A nanobody against an aminoglycoside phosphotransferase

A phenylalanine on a helix marks this site on the target, an aminoglycoside phosphotransferase from Streptosporangiaceae. Around it lie a tyrosine, several small residues and a few acidic side chains. The binder is a nanobody. Every structure and outcome here reflects a computed picture of the interface, and none comes from an experiment.

Target: MNKAVFDEVSVLWAEHMGLTFPDGLRGVEIHGEPVAYLDFCMAGPLTSYVGSRRGVLDPDQLQTVRECARDLRALLPRVHRRENRAYVARLLRIADLIIGDATDQESSL

Starting binder: DVQLVESGGGLVQPGGSLRLSCAASGRTSSIKVMGWFRQAPGKEREFIGAILWNADSTYYALSEYGRFTISRDNSKNTLYLQMNSLRPEDTAVYYCAASRVVTRRFPYDFDYWGQGTLVTVSS

This is the structural model for those sequences.
Amino acid sequence: MNKAVFDEVSVLWAEHMGLTFPDGLRGVEIHGEPVAYLDFCMAGPLTSYVGSRRGVLDPDQLQTVRECARDLRALLPRVHRRENRAYVARLLRIADLIIGDATDQESSL
Amino acid sequence: DVQLVESGGGLVQPGGSLRLSCAASGRTSSIKVMGWFRQAPGKEREFIGAILWNADSTYYALSEYGRFTISRDNSKNTLYLQMNSLRPEDTAVYYCAASRVVTRRFPYDFDYWGQGTLVTVSS
Repeated sequence: MNKAVFDEVSVLWAEHMGLTFPDGLRGVEIHGEPVAYLDFCMAGPLTSYVGSRRGVLDPDQLQTVRECARDLRALLPRVHRRENRAYVARLLRIADLIIGDATDQESSL
Repeated sequence: DVQLVESGGGLVQPGGSLRLSCAASGRTSSIKVMGWFRQAPGKEREFIGAILWNADSTYYALSEYGRFTISRDNSKNTLYLQMNSLRPEDTAVYYCAASRVVTRRFPYDFDYWGQGTLVTVSS
């Protein structure tokens, strides 16, 4: 586990949890999935990642994060209002940090 | 290895309220998410909403916003559905479901299912 990555994810996740889901994203879909559901799907792995203090996800949780990242990345160019865009970008940053950390750990094996 | 038992269904008048319960037993430590579904006669199963078992995050289908509330009591391994302002079209069998993973597929891949409890909204 990369300590710097874990610390950054923890800060970003705490910021995310302090926000209300933006009304402007309610009802918006990407690839047939509601954006609010992507937000919900990220909460499971992130609660485990931060709450364990180990920064480790099981394969199913990591796969969920990877899939959410693909959708968030596709969504971001379509989101123009500053508040909505910041919300999506923060989630994507969190996902990318976790994916990058997991990839580095696999390469070290 | 996980068993889910719904209760609290019954007959209620339009405009009334009802609280459904779902008791989980067995290997409940593996559960990451629980949710509620319903199925009216001749219709496809409809997702109501879900809650993370170890966090305060909930998700509701947009059509049910504001009338239904999902909650949990982890000391009793019990999931609740509070239904308010009930209408005749809410008549259905209500199912509790649980999963070991939070699936990316929009909400049809739950691992465990209860037997259902009937809610009838009628005069």

Numbering is sequential along each chain, not an antibody scheme. Substitutions are always in the binder, and each mutant is made from and compared with the incumbent, the best design so far.

Problem. Y59 in CDR2 rests against target A36, Y37 and F40. Does the Y59L mutant bind more or less avidly than the incumbent?

Solution. Less avidly, by prediction. No reliable pose emerges, but leucine plausibly covers this helical patch less well than a tyrosine ring.

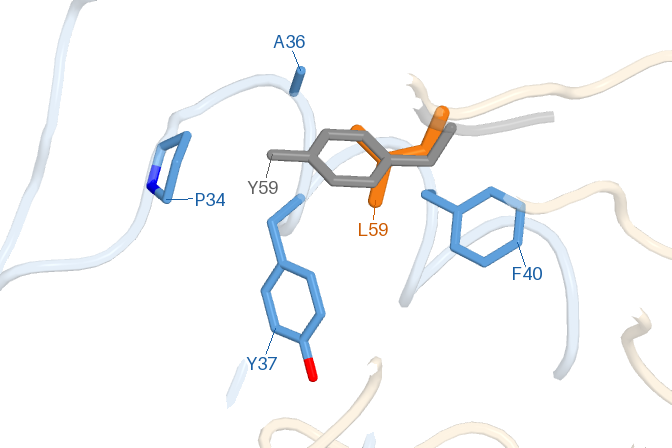
Y59L beside target P34, A36, Y37 and F40, with the old side chain gray, the new one orange and target residues blue. Here and below, any dashes link polar atoms that lie close in one sampled model; the text follows the consensus of the predictions, so the two can differ.

Problem. R104 in CDR3 forms salt bridges with target E33 and D71 and lies against L38, C41, E67 and C68. After R104Y, how well does the nanobody bind?

Solution. Probably less well, the prediction says. Its placement is uncertain, though neutral tyrosine cannot replace the salt bridges.

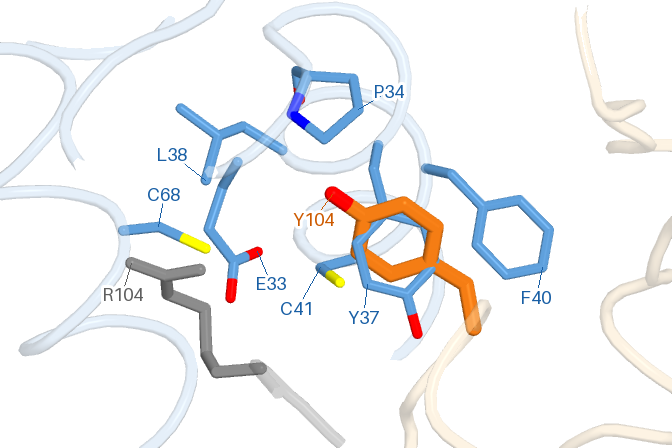
R104Y overlaid on the earlier pose, near target E33, L38, C41 and C68.

Problem. S57 in CDR2 touches target F40. Could S57N cost the binder some grip?

Solution. No, the predicted grip tightens greatly, and S57N is carried forward. Asparagine keeps target F40 and also reaches A43, so its extra length probably fills space along the helix.

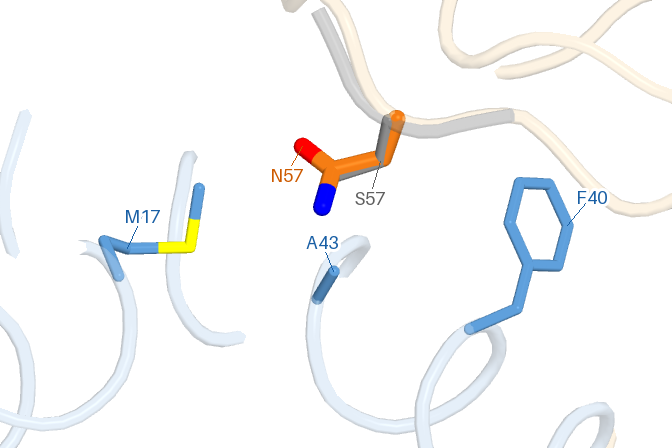
S57N with target M17, F40 and A43.

Problem. A55 in CDR2 grazes target T47, while F106 in CDR3 leans on target E33 and Y37. Explain what A55I with F106P does to binding.

Solution. The pair severely impairs predicted binding. With no trustworthy pose and both substitutions made together, neither can be singled out.

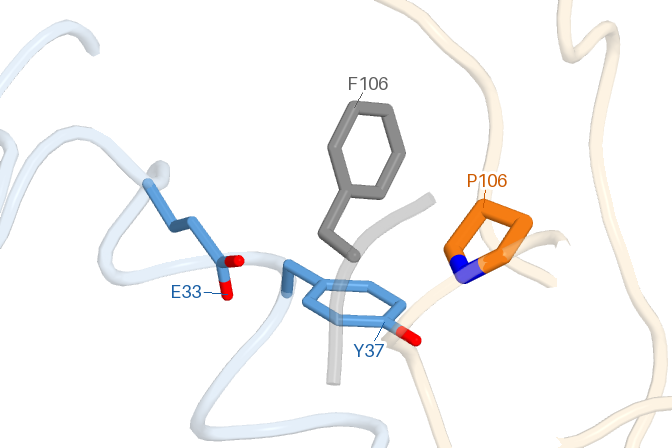
F106P overlaid on the earlier pose, near target E33 and Y37.

Problem. Binder Y59 covers target A36, Y37 and F40. Predict the effect of Y59T on complex formation.

Solution. Complex formation is predicted to be strongly disfavoured. The mutant has no dependable pose; short, branched threonine probably cannot span the patch.

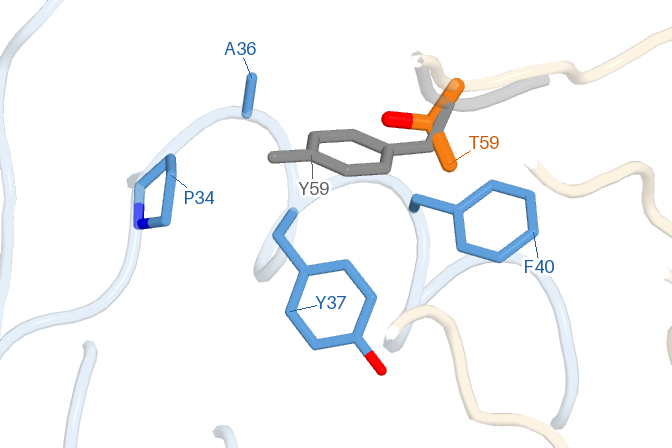
Y59T overlaid on the earlier pose, near target A36, Y37 and F40.

Problem. Y59M puts a flexible chain in place of the same ring on target A36, Y37 and F40. Is binding more or less avid?

Solution. Far less avid, as modelled. Methionine retains target Y37 and F40 but misses A36. Elsewhere, binder V101 loses target D60, and binder R104 loses target L38. The tyrosine may therefore help seat CDR3 too.

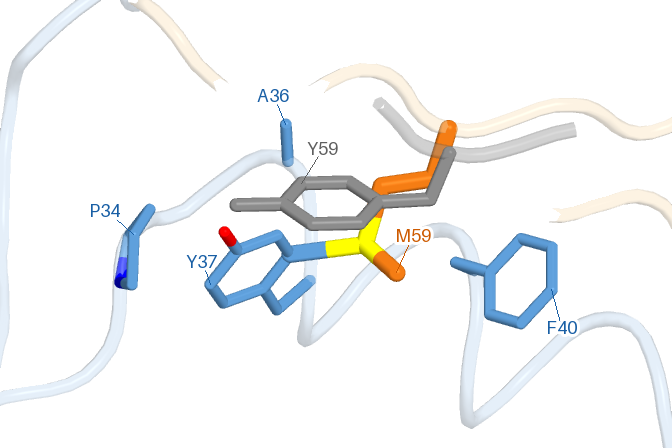
Y59M with target A36, Y37 and F40.

Problem. Binder F106 meets target E33 and Y37. How well does the nanobody bind after F106W?

Solution. About as well as before, by prediction, so the incumbent stays. Tryptophan keeps both contacts, adding target P34 and a backbone hydrogen bond to E33. These extra contacts bring no evident benefit.

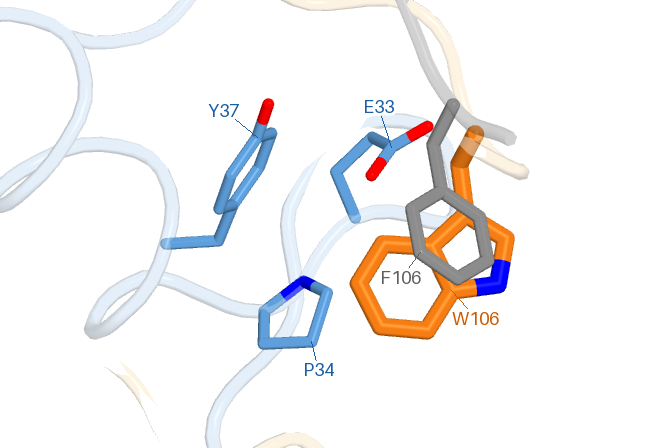
F106W with target E33, P34 and Y37.

Problem. I51 in CDR2 brushes target F40; binder R104 pairs with target E33 and D71 and touches L38, C41 and E67. Could I51G with R104A weaken the grip?

Solution. Yes, the computed grip loosens sharply, leaving no credible pose. Alanine removes charge and reach, while glycine may slacken CDR2, but their effects cannot be separated.

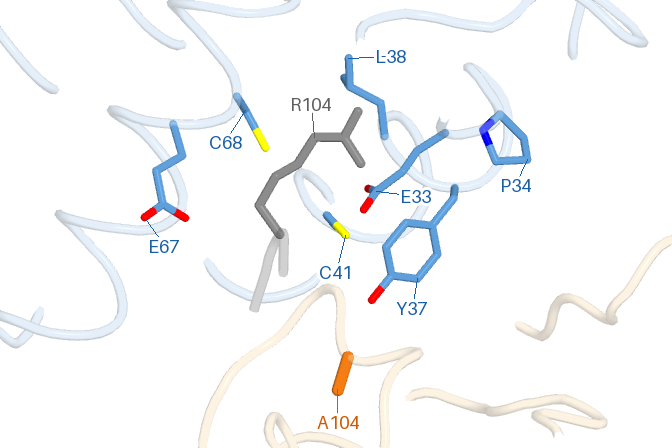
R104A overlaid on the earlier pose, near target E33, L38, C41 and E67.

Problem. K32 in CDR1 skims target S48 and Q61, and binder F106 contacts target E33 and Y37. Explain what K32S with F106P does to binding.

Solution. The pair enhances predicted binding, and both join the incumbent. S32 makes no lasting contact and P106 touches only target E33, so these contacts do not explain the gain, and neither substitution earns sole credit. Proline's acceptance here casts suspicion on A55I in the earlier pair.

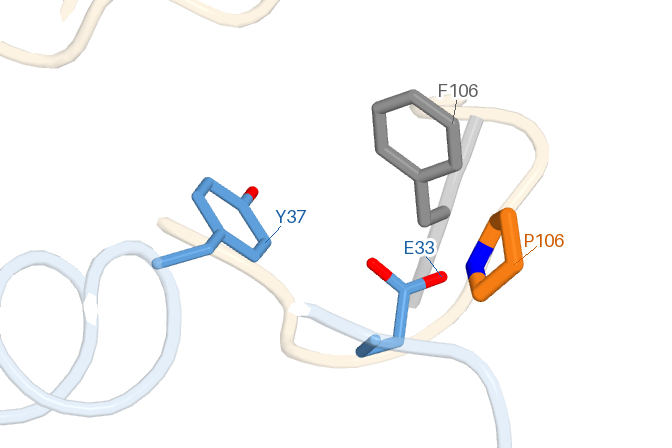
F106P with target E33 and Y37.

Problem. Binder R104 now has a salt bridge to target D71 and lies along E33, L38, C41, E67 and C68. Predict how R104W affects complex formation.

Solution. It is predicted to be heavily disfavoured. The pose changes, with tryptophan against target M17, D39, F40 and A43. The bulky neutral ring apparently does not suit arginine's acid-rimmed site.

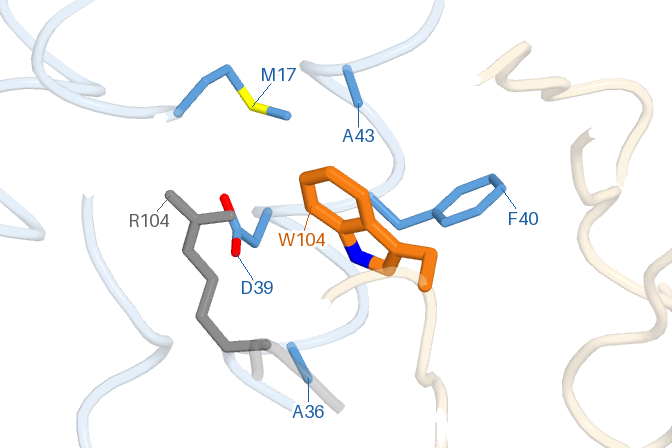
R104W near target M17, D39, F40 and A43, with the old binder overlaid on the new pose.

Problem. R104I replaces that same arginine, bridged to target D71, with a branched hydrocarbon. Does this mutant bind more or less avidly?

Solution. Much less avidly, by prediction, and without a settled pose. Hydrophobicity seems a poor substitute for length and positive charge.

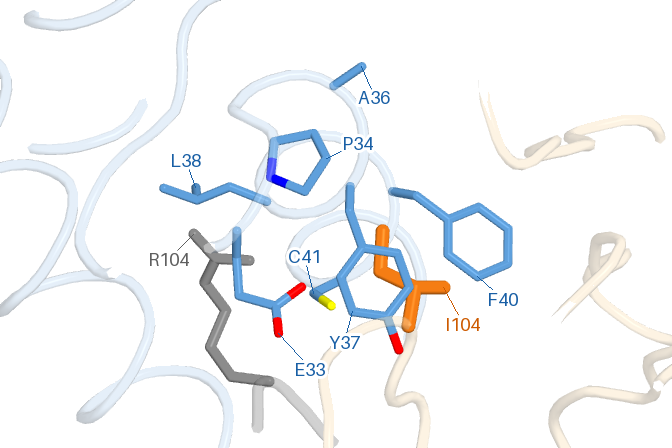
R104I overlaid on the earlier pose, near target E33, L38 and C41.

Problem. Binder A55 only just reaches target T47. After A55T, how well does the nanobody bind?

Solution. It is expected to bind less well. Threonine still only grazes target T47, while binder N57 loses target F40 and A43. A branched side chain here may displace the loop.

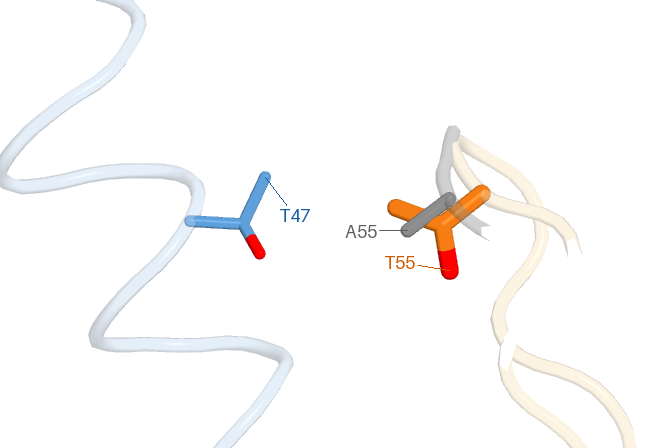
A55T with target T47.

Problem. A50 in CDR2 sits against target F40. Could A50I cost some grip?

Solution. Yes, the modelled grip loosens. Isoleucine still meets target F40, but binder V101 loses target D60, suggesting that added bulk shifts the binder.

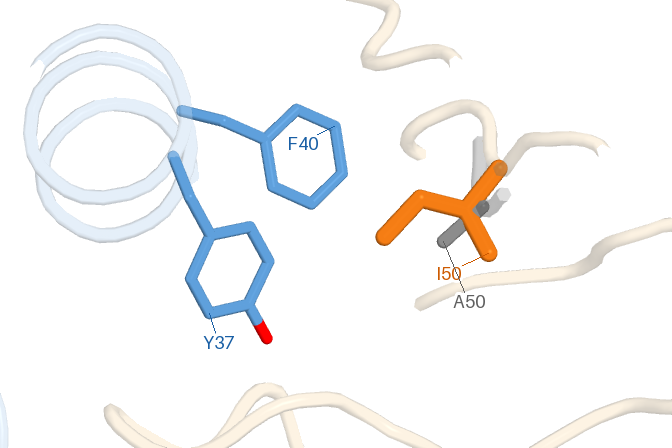
A50I with target Y37 and F40.

Problem. Binder I51 lightly touches target F40, and binder R104 reaches past target L38 and C41 to D71. Explain what I51Y with R104W does to binding.

Solution. The pair greatly impairs predicted binding and yields no reliable pose. R104W alone is already very costly, so the effect of I51Y remains unknown.

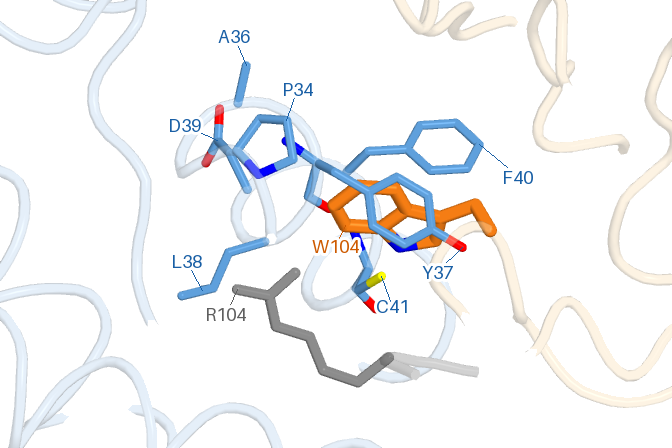
R104W overlaid on the earlier pose, near target Y37, L38, F40 and C41.

Problem. V101 in CDR3 contacts target D60. Predict the effect of V101T on complex formation.

Solution. It is predicted to be essentially unaffected, and valine stays. Threonine also contacts target D60, probably because it has much the same shape.

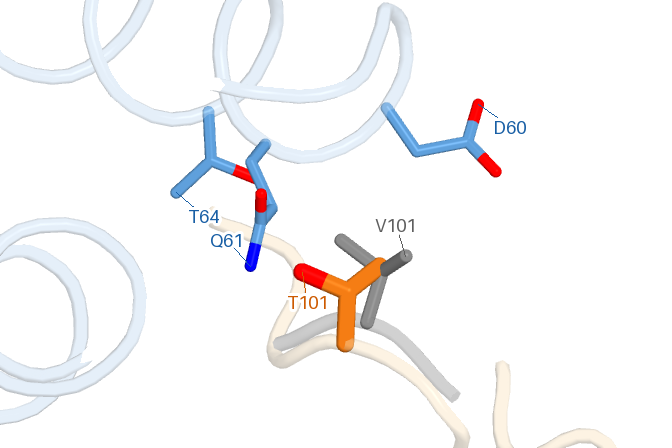
V101T with target D60, Q61 and T64.

Problem. Binder A50 touches target F40, and binder Y59 spans target A36, Y37 and F40. Does A50L with Y59W make binding more or less avid?

Solution. Less avid, as computed. Both positions keep their partners, and tryptophan adds target P34. Crowding around target F40 would fit the A50I result, though either substitution could be responsible.

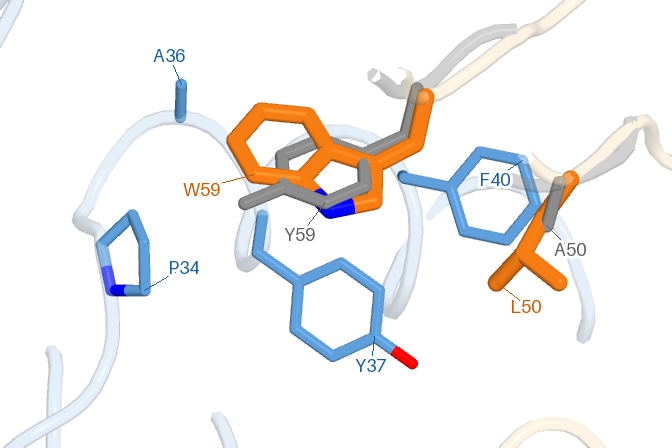
A50L and Y59W with target P34, A36, Y37 and F40.

Problem. Binder P106 rests on target E33. How well does the nanobody bind after P106I?

Solution. Predicted binding is about the same, so proline stays. Isoleucine adds target P34, Y37 and a backbone hydrogen bond to E33, but binder Y108 loses its packing against target Y37. The changes may cancel.

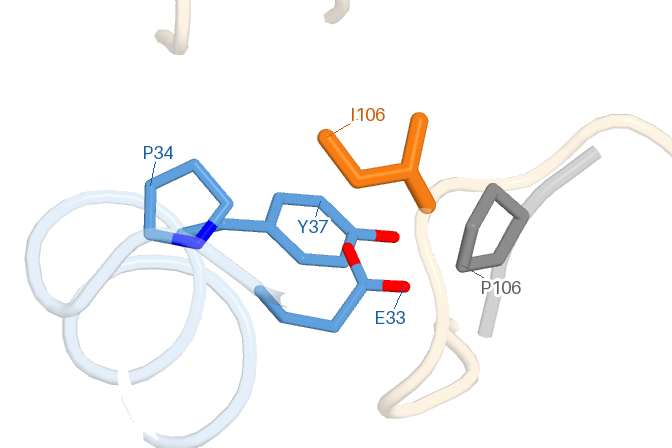
P106I near target E33, P34 and Y37, with the old binder overlaid on the new pose.

Problem. S99 in CDR3 has no persistent contact with the target. Could S99G weaken the grip?

Solution. No, the predicted grip tightens, and S99G is kept. Glycine makes no steady contact either, but binder R105 gains a hydrogen bond to target H31 and a backbone one to E67, and binder A55 settles against target T47. Glycine's flexibility may let CDR3 fit more closely.

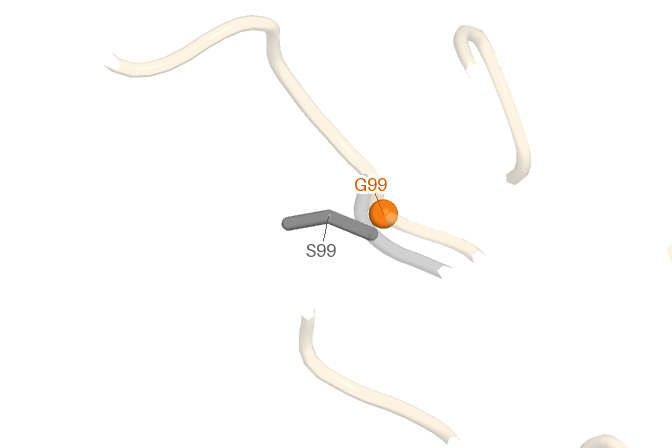
S99G, with no target residue near enough to draw.

Problem. In CDR2, L52 lies over target F40, A43 and G44, while binder T58 brushes target F40. Explain what L52K with T58N does to binding.

Solution. The pair badly impairs predicted binding, and no convincing pose remains. Placing lysine's charge on a nonpolar patch is a plausible cause, although T58N may contribute.

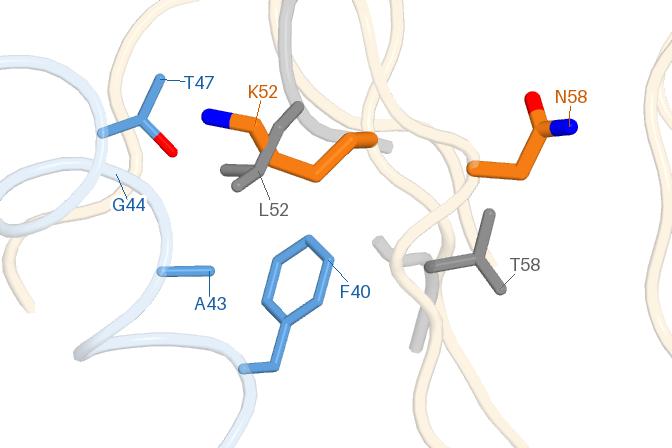
L52K and T58N with target F40, A43, G44 and T47.

The best design overall carries K32S, S57N, S99G and F106P. It has a confidently modelled interface and is predicted to bind far better than the start.

Final binder: DVQLVESGGGLVQPGGSLRLSCAASGRTSSISVMGWFRQAPGKEREFIGAILWNADNTYYALSEYGRFTISRDNSKNTLYLQMNSLRPEDTAVYYCAAGRVVTRRPPYDFDYWGQGTLVTVSS

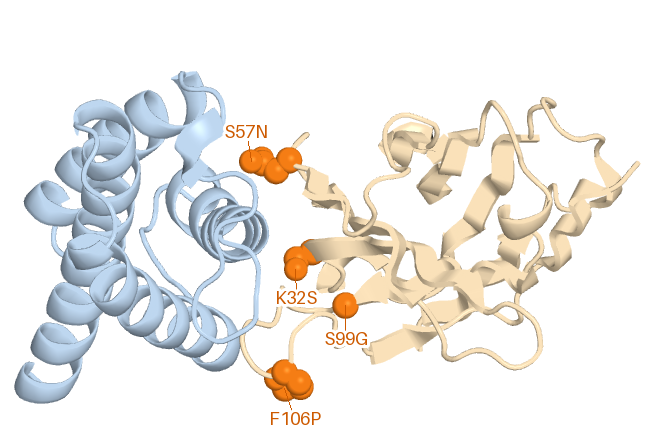
The final complex, with the target pale blue, the binder pale orange and side chains that differ from the start as orange spheres.

The predictions favour a binder that surrounds target F40 with V33, A50, L52, N57, Y59 and V102. They prefer small alanines at binder positions 50 and 55, asparagine at 57, tyrosine at 59 and probably a nonpolar side chain at 52.

In CDR3, they favour positive charge facing the target's acids: in the final model, binder R104 and R105 pair with target D71, and binder R100 with target D60. Backbone hydrogen bonds link binder V102 to target T64, and binder T103 and Y108 to target Y37. Glycine at binder position 99 seems to help indirectly, while 101 accepts valine or threonine and 106 accepts varied nonpolar shapes. The changes to avoid, on these predictions, are replacing binder R104 or Y59, enlarging A50 or A55, and possibly putting a charge at 52.